User: How can a nanobody grip a surface where oily methionines and phenylalanines lie among charged side chains that prefer water? The target is a DUF1428 domain-containing protein from Rhodobacterales.

Target sequence: MYIEAMVAPVKSASKDEYVATSQAMAKLFKQHGALAYCECWGSDVPDGKRTSFPLAVALEKDETCAICFITYPDKATRDSCMEAVMSDPEAEAMFQSLPLDGARMIFGGFETVVSA

Starting nanobody: QVQLQESGGGLVQAGGSLRLSCAASGYTFITYAMGWYRQAPGKEREFVAAIRYSGRTEYADSVKGRFTISRDNAKNTVYLQMNSLKPEDTAVYYCAAALNPFSGLDYWGQGTQVTVSS

Backbone model:
Amino acid sequence: MYIEAMVAPVKSASKDEYVATSQAMAKLFKQHGALAYCECWGSDVPDGKRTSFPLAVALEKDETCAICFITYPDKATRDSCMEAVMSDPEAEAMFQSLPLDGARMIFGGFETVVSA
Amino acid sequence: QVQLQESGGGLVQAGGSLRLSCAASGYTFITYAMGWYRQAPGKEREFVAAIRYSGRTEYADSVKGRFTISRDNAKNTVYLQMNSLKPEDTAVYYCAAALNPFSGLDYWGQGTQVTVSS
Repeated sequence: MYIEAMVAPVKSASKDEYVATSQAMAKLFKQHGALAYCECWGSDVPDGKRTSFPLAVALEKDETCAICFITYPDKATRDSCMEAVMSDPEAEAMFQSLPLDGARMIFGGFETVVSA
Repeated sequence: QVQLQESGGGLVQAGGSLRLSCAASGYTFITYAMGWYRQAPGKEREFVAAIRYSGRTEYADSVKGRFTISRDNAKNTVYLQMNSLKPEDTAVYYCAAALNPFSGLDYWGQGTQVTVSS
């Protein structure tokens, strides 16, 4: 099992717009082989001193950390899904309409090494 | 560490051709966009060409018809075929990449010199 994870700052006032667009994105990713698409809104996130989720994305006081986890059967399926999504003009419109700051977004791919 | 490594620069006579390559390494699964910029001495860095993962291309007006950008997605490599070179094409050519559609071109190579003699 392979996971793509993202953390991004989102204006707290834009939550409904973020959720609505994320629902459309979730459909698209699942159509191309994602097993799950989970969008999470920061609820109880410590500020930290040396590092934290807020520090990692340079969170501003009117913003919330959003975290997304996309689960795939394997890395090959994640690669194929991303190829299809990045080639789709409708997906590009969805990316541009998300009310997140992409310059501060962090992301990456992860292999599942423990599952319970 | 994401690293961009250019190659293929050099000295060429006006009217000649060169092919630049740029390979991405480190985090190399998919780059959303890759492109080329150039900077002549005493001038601002200027856009030359870009290519998206989909293969969609974009060119500066000054190079249209002479330069062709292409990419090999399996190798995370972009190429710039430069034909009909002119002395005004003399510059350091920089490769640049955006890893996702939300950020700008955050990763830059160290540059490769292209010199076109008359």

Reply: It has to cover the oily groups without leaving buried charges unpartnered. The structures and outcomes here are model predictions, so experiments could show something different. Numbering runs sequentially along each chain, without an antibody scheme.

At the start, the binder's CDR1 and CDR2 loops lie against a helical stretch of the target that includes M82, M86 and E92, while CDR3 reaches the target's F95, M105 and F107.

User: Does Y32W/S54Y improve binding to the target?

Reply: Yes, predicted binding improves. In CDR1, Y32 offers a hydrogen bond to the target's E92; W32 gives that up but rests against M86, E92 and F95. In CDR2, S54 only grazes the target's M86, whereas Y54 covers S87 and P89 and hydrogen-bonds to E92. The larger rings probably bury more surface, though their contributions cannot be separated. This becomes the working design.

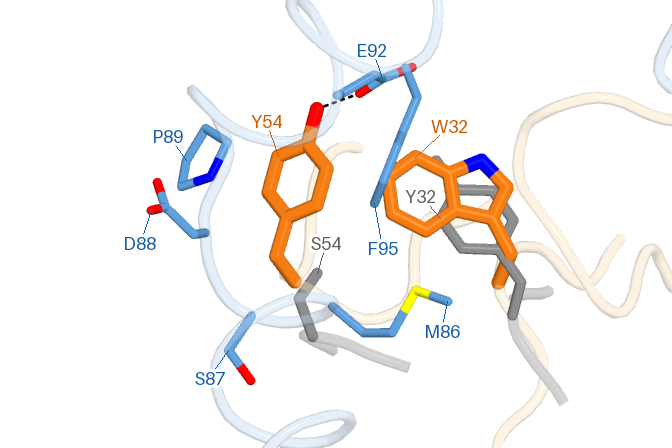
Y32W/S54Y beside the target's M86, S87, P89, E92 and F95, with old side chains gray, new ones orange and target residues blue. Here and below, any dashes link polar atoms that lie close in one sampled model; some don't hold up in repeat predictions, and the text doesn't count them.

User: Give me a call on R52F: keep, cut, or indifferent?

Reply: Cut; predicted binding worsens sharply. R52 in CDR2 forms a salt bridge with the target's E92, and with phenylalanine there the binder finds no reliable placement. A neutral ring cannot balance a carboxylate, which likely explains the loss.

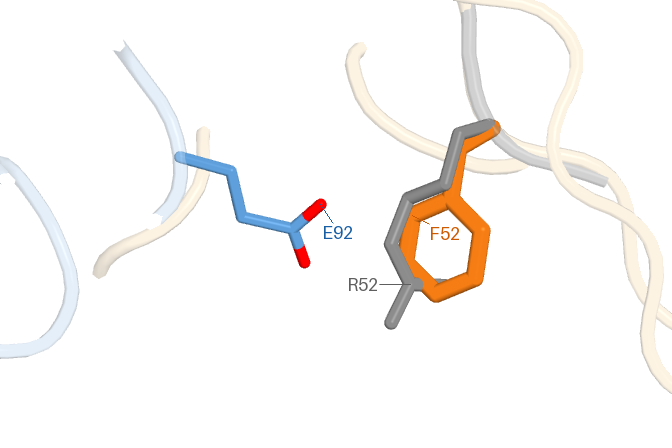
R52F overlaid on the working design's pose, near the target's E92.

User: True or false: F29R makes the nanobody a weaker binder of the target.

Reply: False, it is predicted to become stronger. F29 in CDR1 leans on the target's R78. R29 instead forms a salt bridge with the target's E4 and lies against F107, which the binder's L99 lets go. The new charge pair apparently outweighs having the positive R78 nearby. F29R joins the working design.

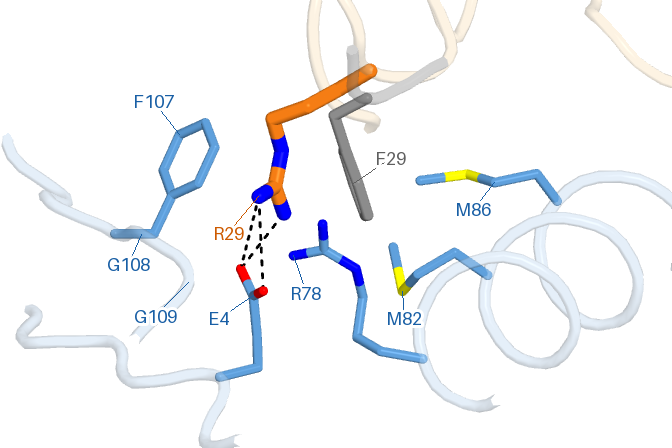
F29R among the target's E4, R78, M82 and F107.

User: Is complex formation favoured or disfavoured by F102V/S103G?

Reply: Strongly disfavoured, in the prediction. The binder's F102 in CDR3 sits among the target's F95, L98, L100 and M105, while S103 just brushes the target's G102. After the change, no dependable pose emerges. Shrinking the ring while loosening the backbone may be too much for this version of the loop, but neither substitution can be blamed alone.

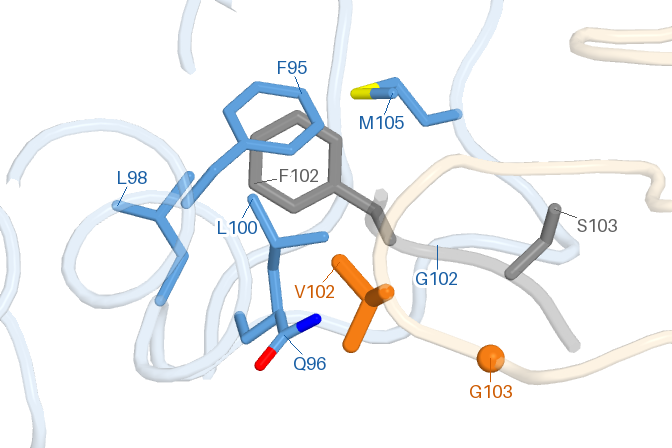
F102V/S103G with the target's F95, L98, L100, G102 and M105.

User: If N100M/S103G were adopted, would it be worth keeping for binding purposes?

Reply: No, predicted binding declines. The binder's N100 lightly touches the target's M105 and F107. M100 meets the target's L100 and G102 instead, G103 has no lasting contact, and the nanobody sits differently. With the pose changed, this says little about either side chain in the previous arrangement.

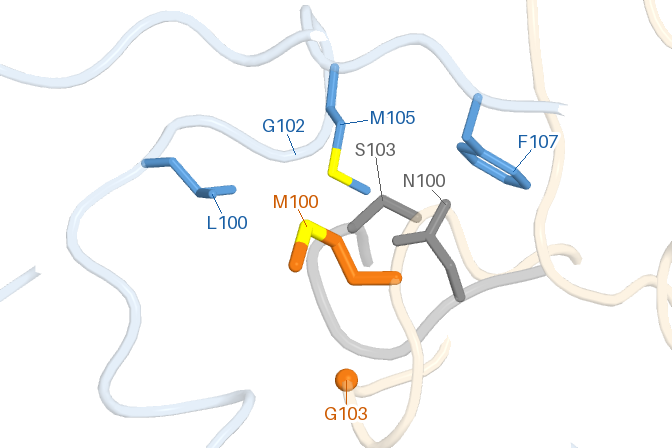
N100M/S103G near the target's L100, G102, M105 and F107.

User: Does I30K/A33I/N100M/F102V improve binding to the target?

Reply: Yes, it is predicted to, and all four substitutions enter the working design. M100 now nestles against the target's F95, M105 and F107, while V102 touches F95, Q96 and G102. Methionine may take over the hydrophobic role of the departing phenylalanine, which would explain why valine is tolerated this time.

In CDR1, K30 keeps I30's contact with the target's M86 but drops M82 and E83, and position 33 stays out of steady contact. The binder's W32 adds the target's V85 and a hydrogen bond to E92, and L99 regains F107. The credit belongs to the combination.

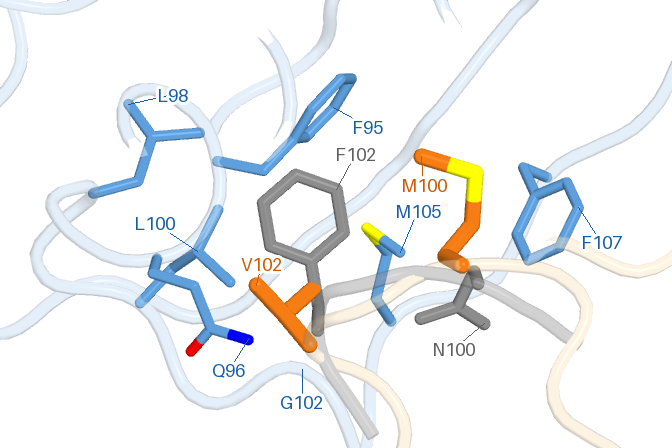
N100M and F102V beside the target's F95, Q96, G102, M105 and F107.

User: Keep, cut, or indifferent on L99F/S103G?

Reply: Keep; modelled binding improves. Position 99 in CDR3 rests on the target's F107 as either leucine or phenylalanine, and position 103 skims the target's G102 and A103 as either serine or glycine. Unchanged partners do not explain the gain. Both substitutions are carried forward, so glycine, present in two earlier setbacks, is acceptable in this loop.

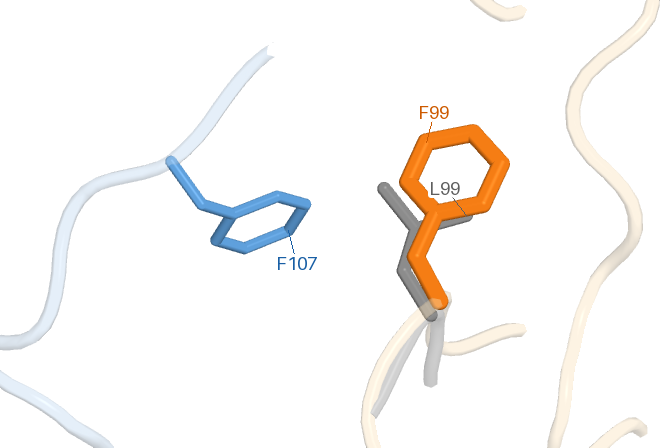
L99F next to the target's F107.

User: True or false: Y53R weakens binding.

Reply: True, it becomes much weaker in the prediction. Y53 in CDR2 lies against the target's E83 and M86 and hydrogen-bonds to E83. R53 keeps both neighbours and makes a salt bridge with E83, so the contacts alone do not account for the drop. Perhaps tyrosine's rigid shape fits here better than a flexible, charged chain that is costly to pull from water.

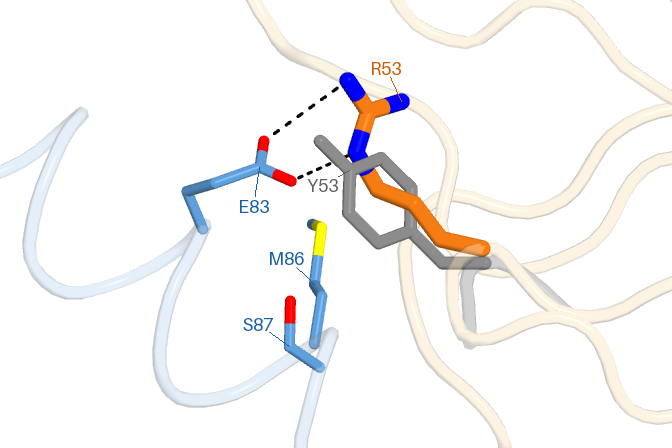
Y53R beside the target's E83, M86 and S87.

User: Is complex formation favoured or disfavoured by F99V?

Reply: Neither; it is essentially unaffected in the model. V99 still touches the target's F107, although the binder's T28 loses a hydrogen bond to the target's K75. An aromatic ring seems unnecessary at 99, which cautions against crediting the earlier gain to L99F alone. The working design retains F99.

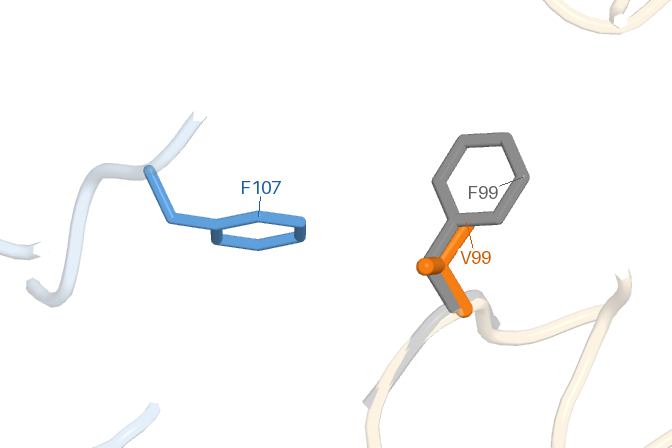
F99V next to the target's F107.

User: Would R52K be worth keeping for binding purposes?

Reply: Not especially; predicted binding barely changes. Lysine preserves both the close contact and the salt bridge with the target's E92. Set beside R52F, this suggests that positive charge matters more than arginine's particular shape. R52 stays.

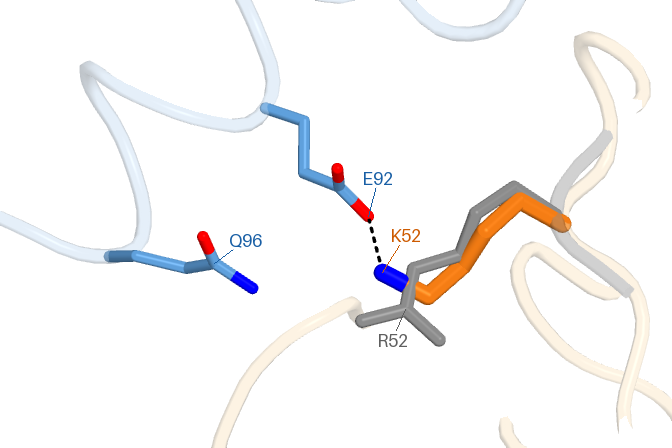
R52K near the target's E92 and Q96.

User: Does R29L/Y53W improve binding to the target?

Reply: No, it makes predicted binding far worse. L29 gives up the target's E4 and F107 and merely grazes R78. W53 still covers the target's E83 and M86, but its hydrogen bond goes to S87 instead of E83. The binder's W32 also loses its hydrogen bond to E92. The missing salt bridge is a plausible cause, though the bulkier ring may contribute.

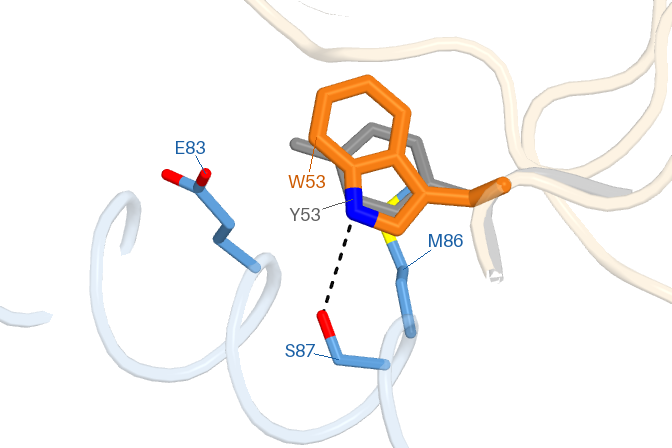
Y53W beside the target's E83, M86 and S87.

User: What is your call on R29Y/Y53A/F99S/V102P: keep, cut, or indifferent?

Reply: Cut; expected binding falls steeply. No trustworthy pose remains, so the new contacts are unknown. Chemically, Y29 cannot form a salt bridge with the target's E4, A53 has no hydroxyl for E83, and S99 offers F107 little oily surface. Proline may also distort the loop where V102 meets the target's Q96 and G102. Any of these could contribute.

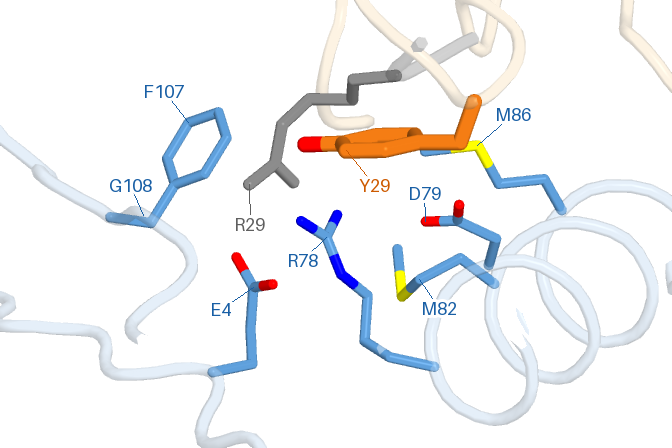
R29Y among the target's E4, R78, M82 and F107.

User: True or false: T31Y makes the nanobody a weaker binder.

Reply: False; its predicted binding hardly shifts. Threonine and tyrosine at this CDR1 position both make only glancing contact with the target's M86, so the ring seems to find nothing more to cover. The working design keeps T31.

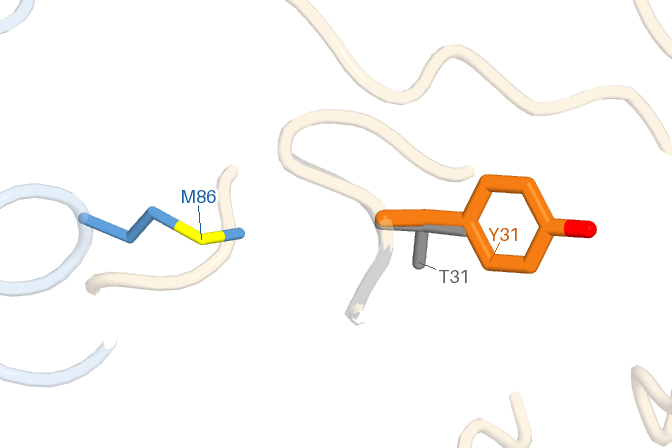
T31Y near the target's M86.

User: Is the complex favoured or disfavoured by Y54H/G103K?

Reply: Heavily disfavoured, as modelled. H54 keeps the target's S87 but loses P89 and E92, including the hydrogen bond. K103 gains a backbone hydrogen bond with the target's G102. CDR1 contacts also shift: Y27 picks up the target's E4 and F107, R29 trades F107 for M82, and W32 stops hydrogen-bonding to E92. Weaker support around E92 may be the cost, but neither substitution is isolated.

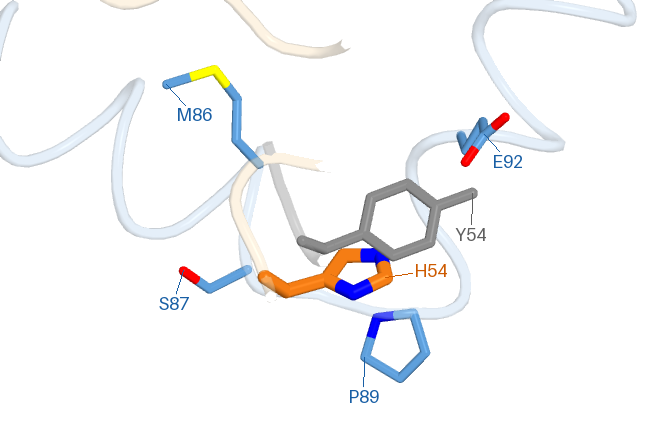
Y54H beside the target's S87, P89 and E92.

User: If T28R/K30R/R52K/F99M were adopted, would it be worth keeping?

Reply: No, computed binding declines. R28 loses T28's hydrogen bond to the target's K75, and W32 loses its own to E92. R30 stays on the target's M86 and adds a salt bridge with E83, while K52 and M99 keep their partners, E92 and F107. Since R52K alone is neutral, the trouble probably involves the other substitutions, and the extra salt bridge does not offset it.

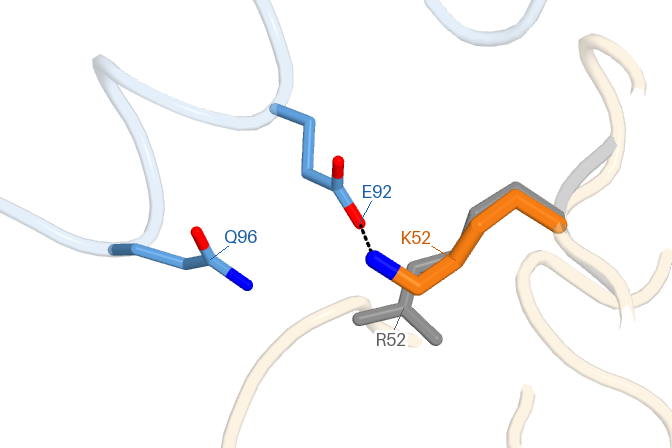
R52K with the target's E92 and Q96.

User: Does R29A/K30S/P101F/G103D improve binding to the target?

Reply: No, binding is predicted to be much worse. A29 abandons the target's E4 and F107, though the binder's Y27 moves in on both. In CDR3, P101 rests on the target's E92 and F95, with a backbone hydrogen bond to Q96; F101 keeps F95 and reaches M82 but loses the rest. S30 and D103 retain their predecessors' contacts, while the binder's W32 loses its hydrogen bond to E92 and V102 leaves Q96. The lost salt bridge and a reshaped CDR3 are both plausible causes.

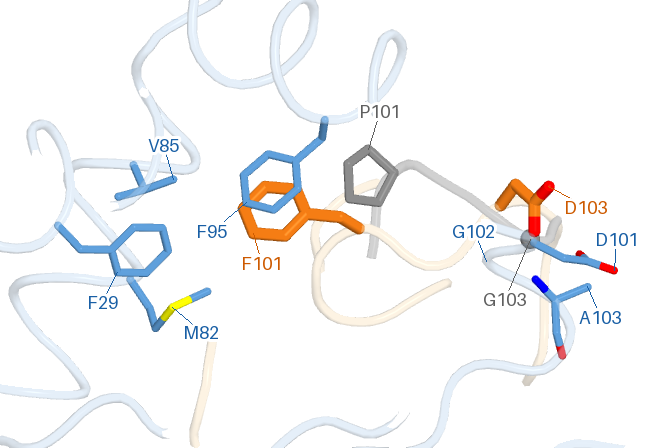
P101F/G103D near the target's M82, F95, G102 and A103.

User: Which design is best overall?

Reply: The working design, carrying F29R/I30K/Y32W/A33I/S54Y/L99F/N100M/F102V/S103G. It is predicted to bind far better than the starting nanobody, with a confidently modelled interface.

Final sequence: QVQLQESGGGLVQAGGSLRLSCAASGYTRKTWIMGWYRQAPGKEREFVAAIRYYGRTEYADSVKGRFTISRDNAKNTVYLQMNSLKPEDTAVYYCAAAFMPVGGLDYWGQGTQVTVSS

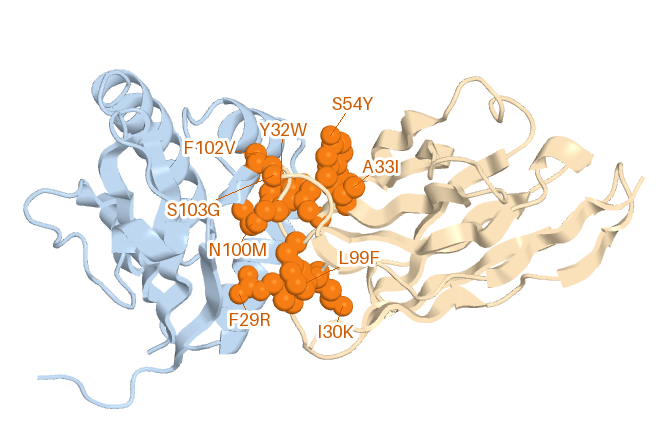
The whole final complex, target pale blue and binder pale orange, with side chains that differ from the start as orange spheres.

User: So what does this target want from a binder?

Reply: The predictions favour well-placed positive charges beside hydrophobic packing. The clearest support comes from single substitutions: arginine at binder position 29 for the target's E4, arginine or lysine at 52 for E92, and tyrosine at 53 for E83 and M86.

Supported only in combination are the binder's W32 and Y54, which cover the surface around the target's E92 and hydrogen-bond to it, and M100 with V102, with the methionine against the target's F95, M105 and F107. The binder's P101 is best left in place, on similarly indirect evidence. Position 99 accepts a large or small hydrophobic side chain against F107, and 31 tolerates threonine or tyrosine.

The predictions argue against removing the charge at 29 or 52, or assuming that any new salt bridge helps, since both designs that add one to the target's E83 fare worse. They also caution against judging CDR3 substitutions apart from their neighbours, because the same ones appear in both gains and losses.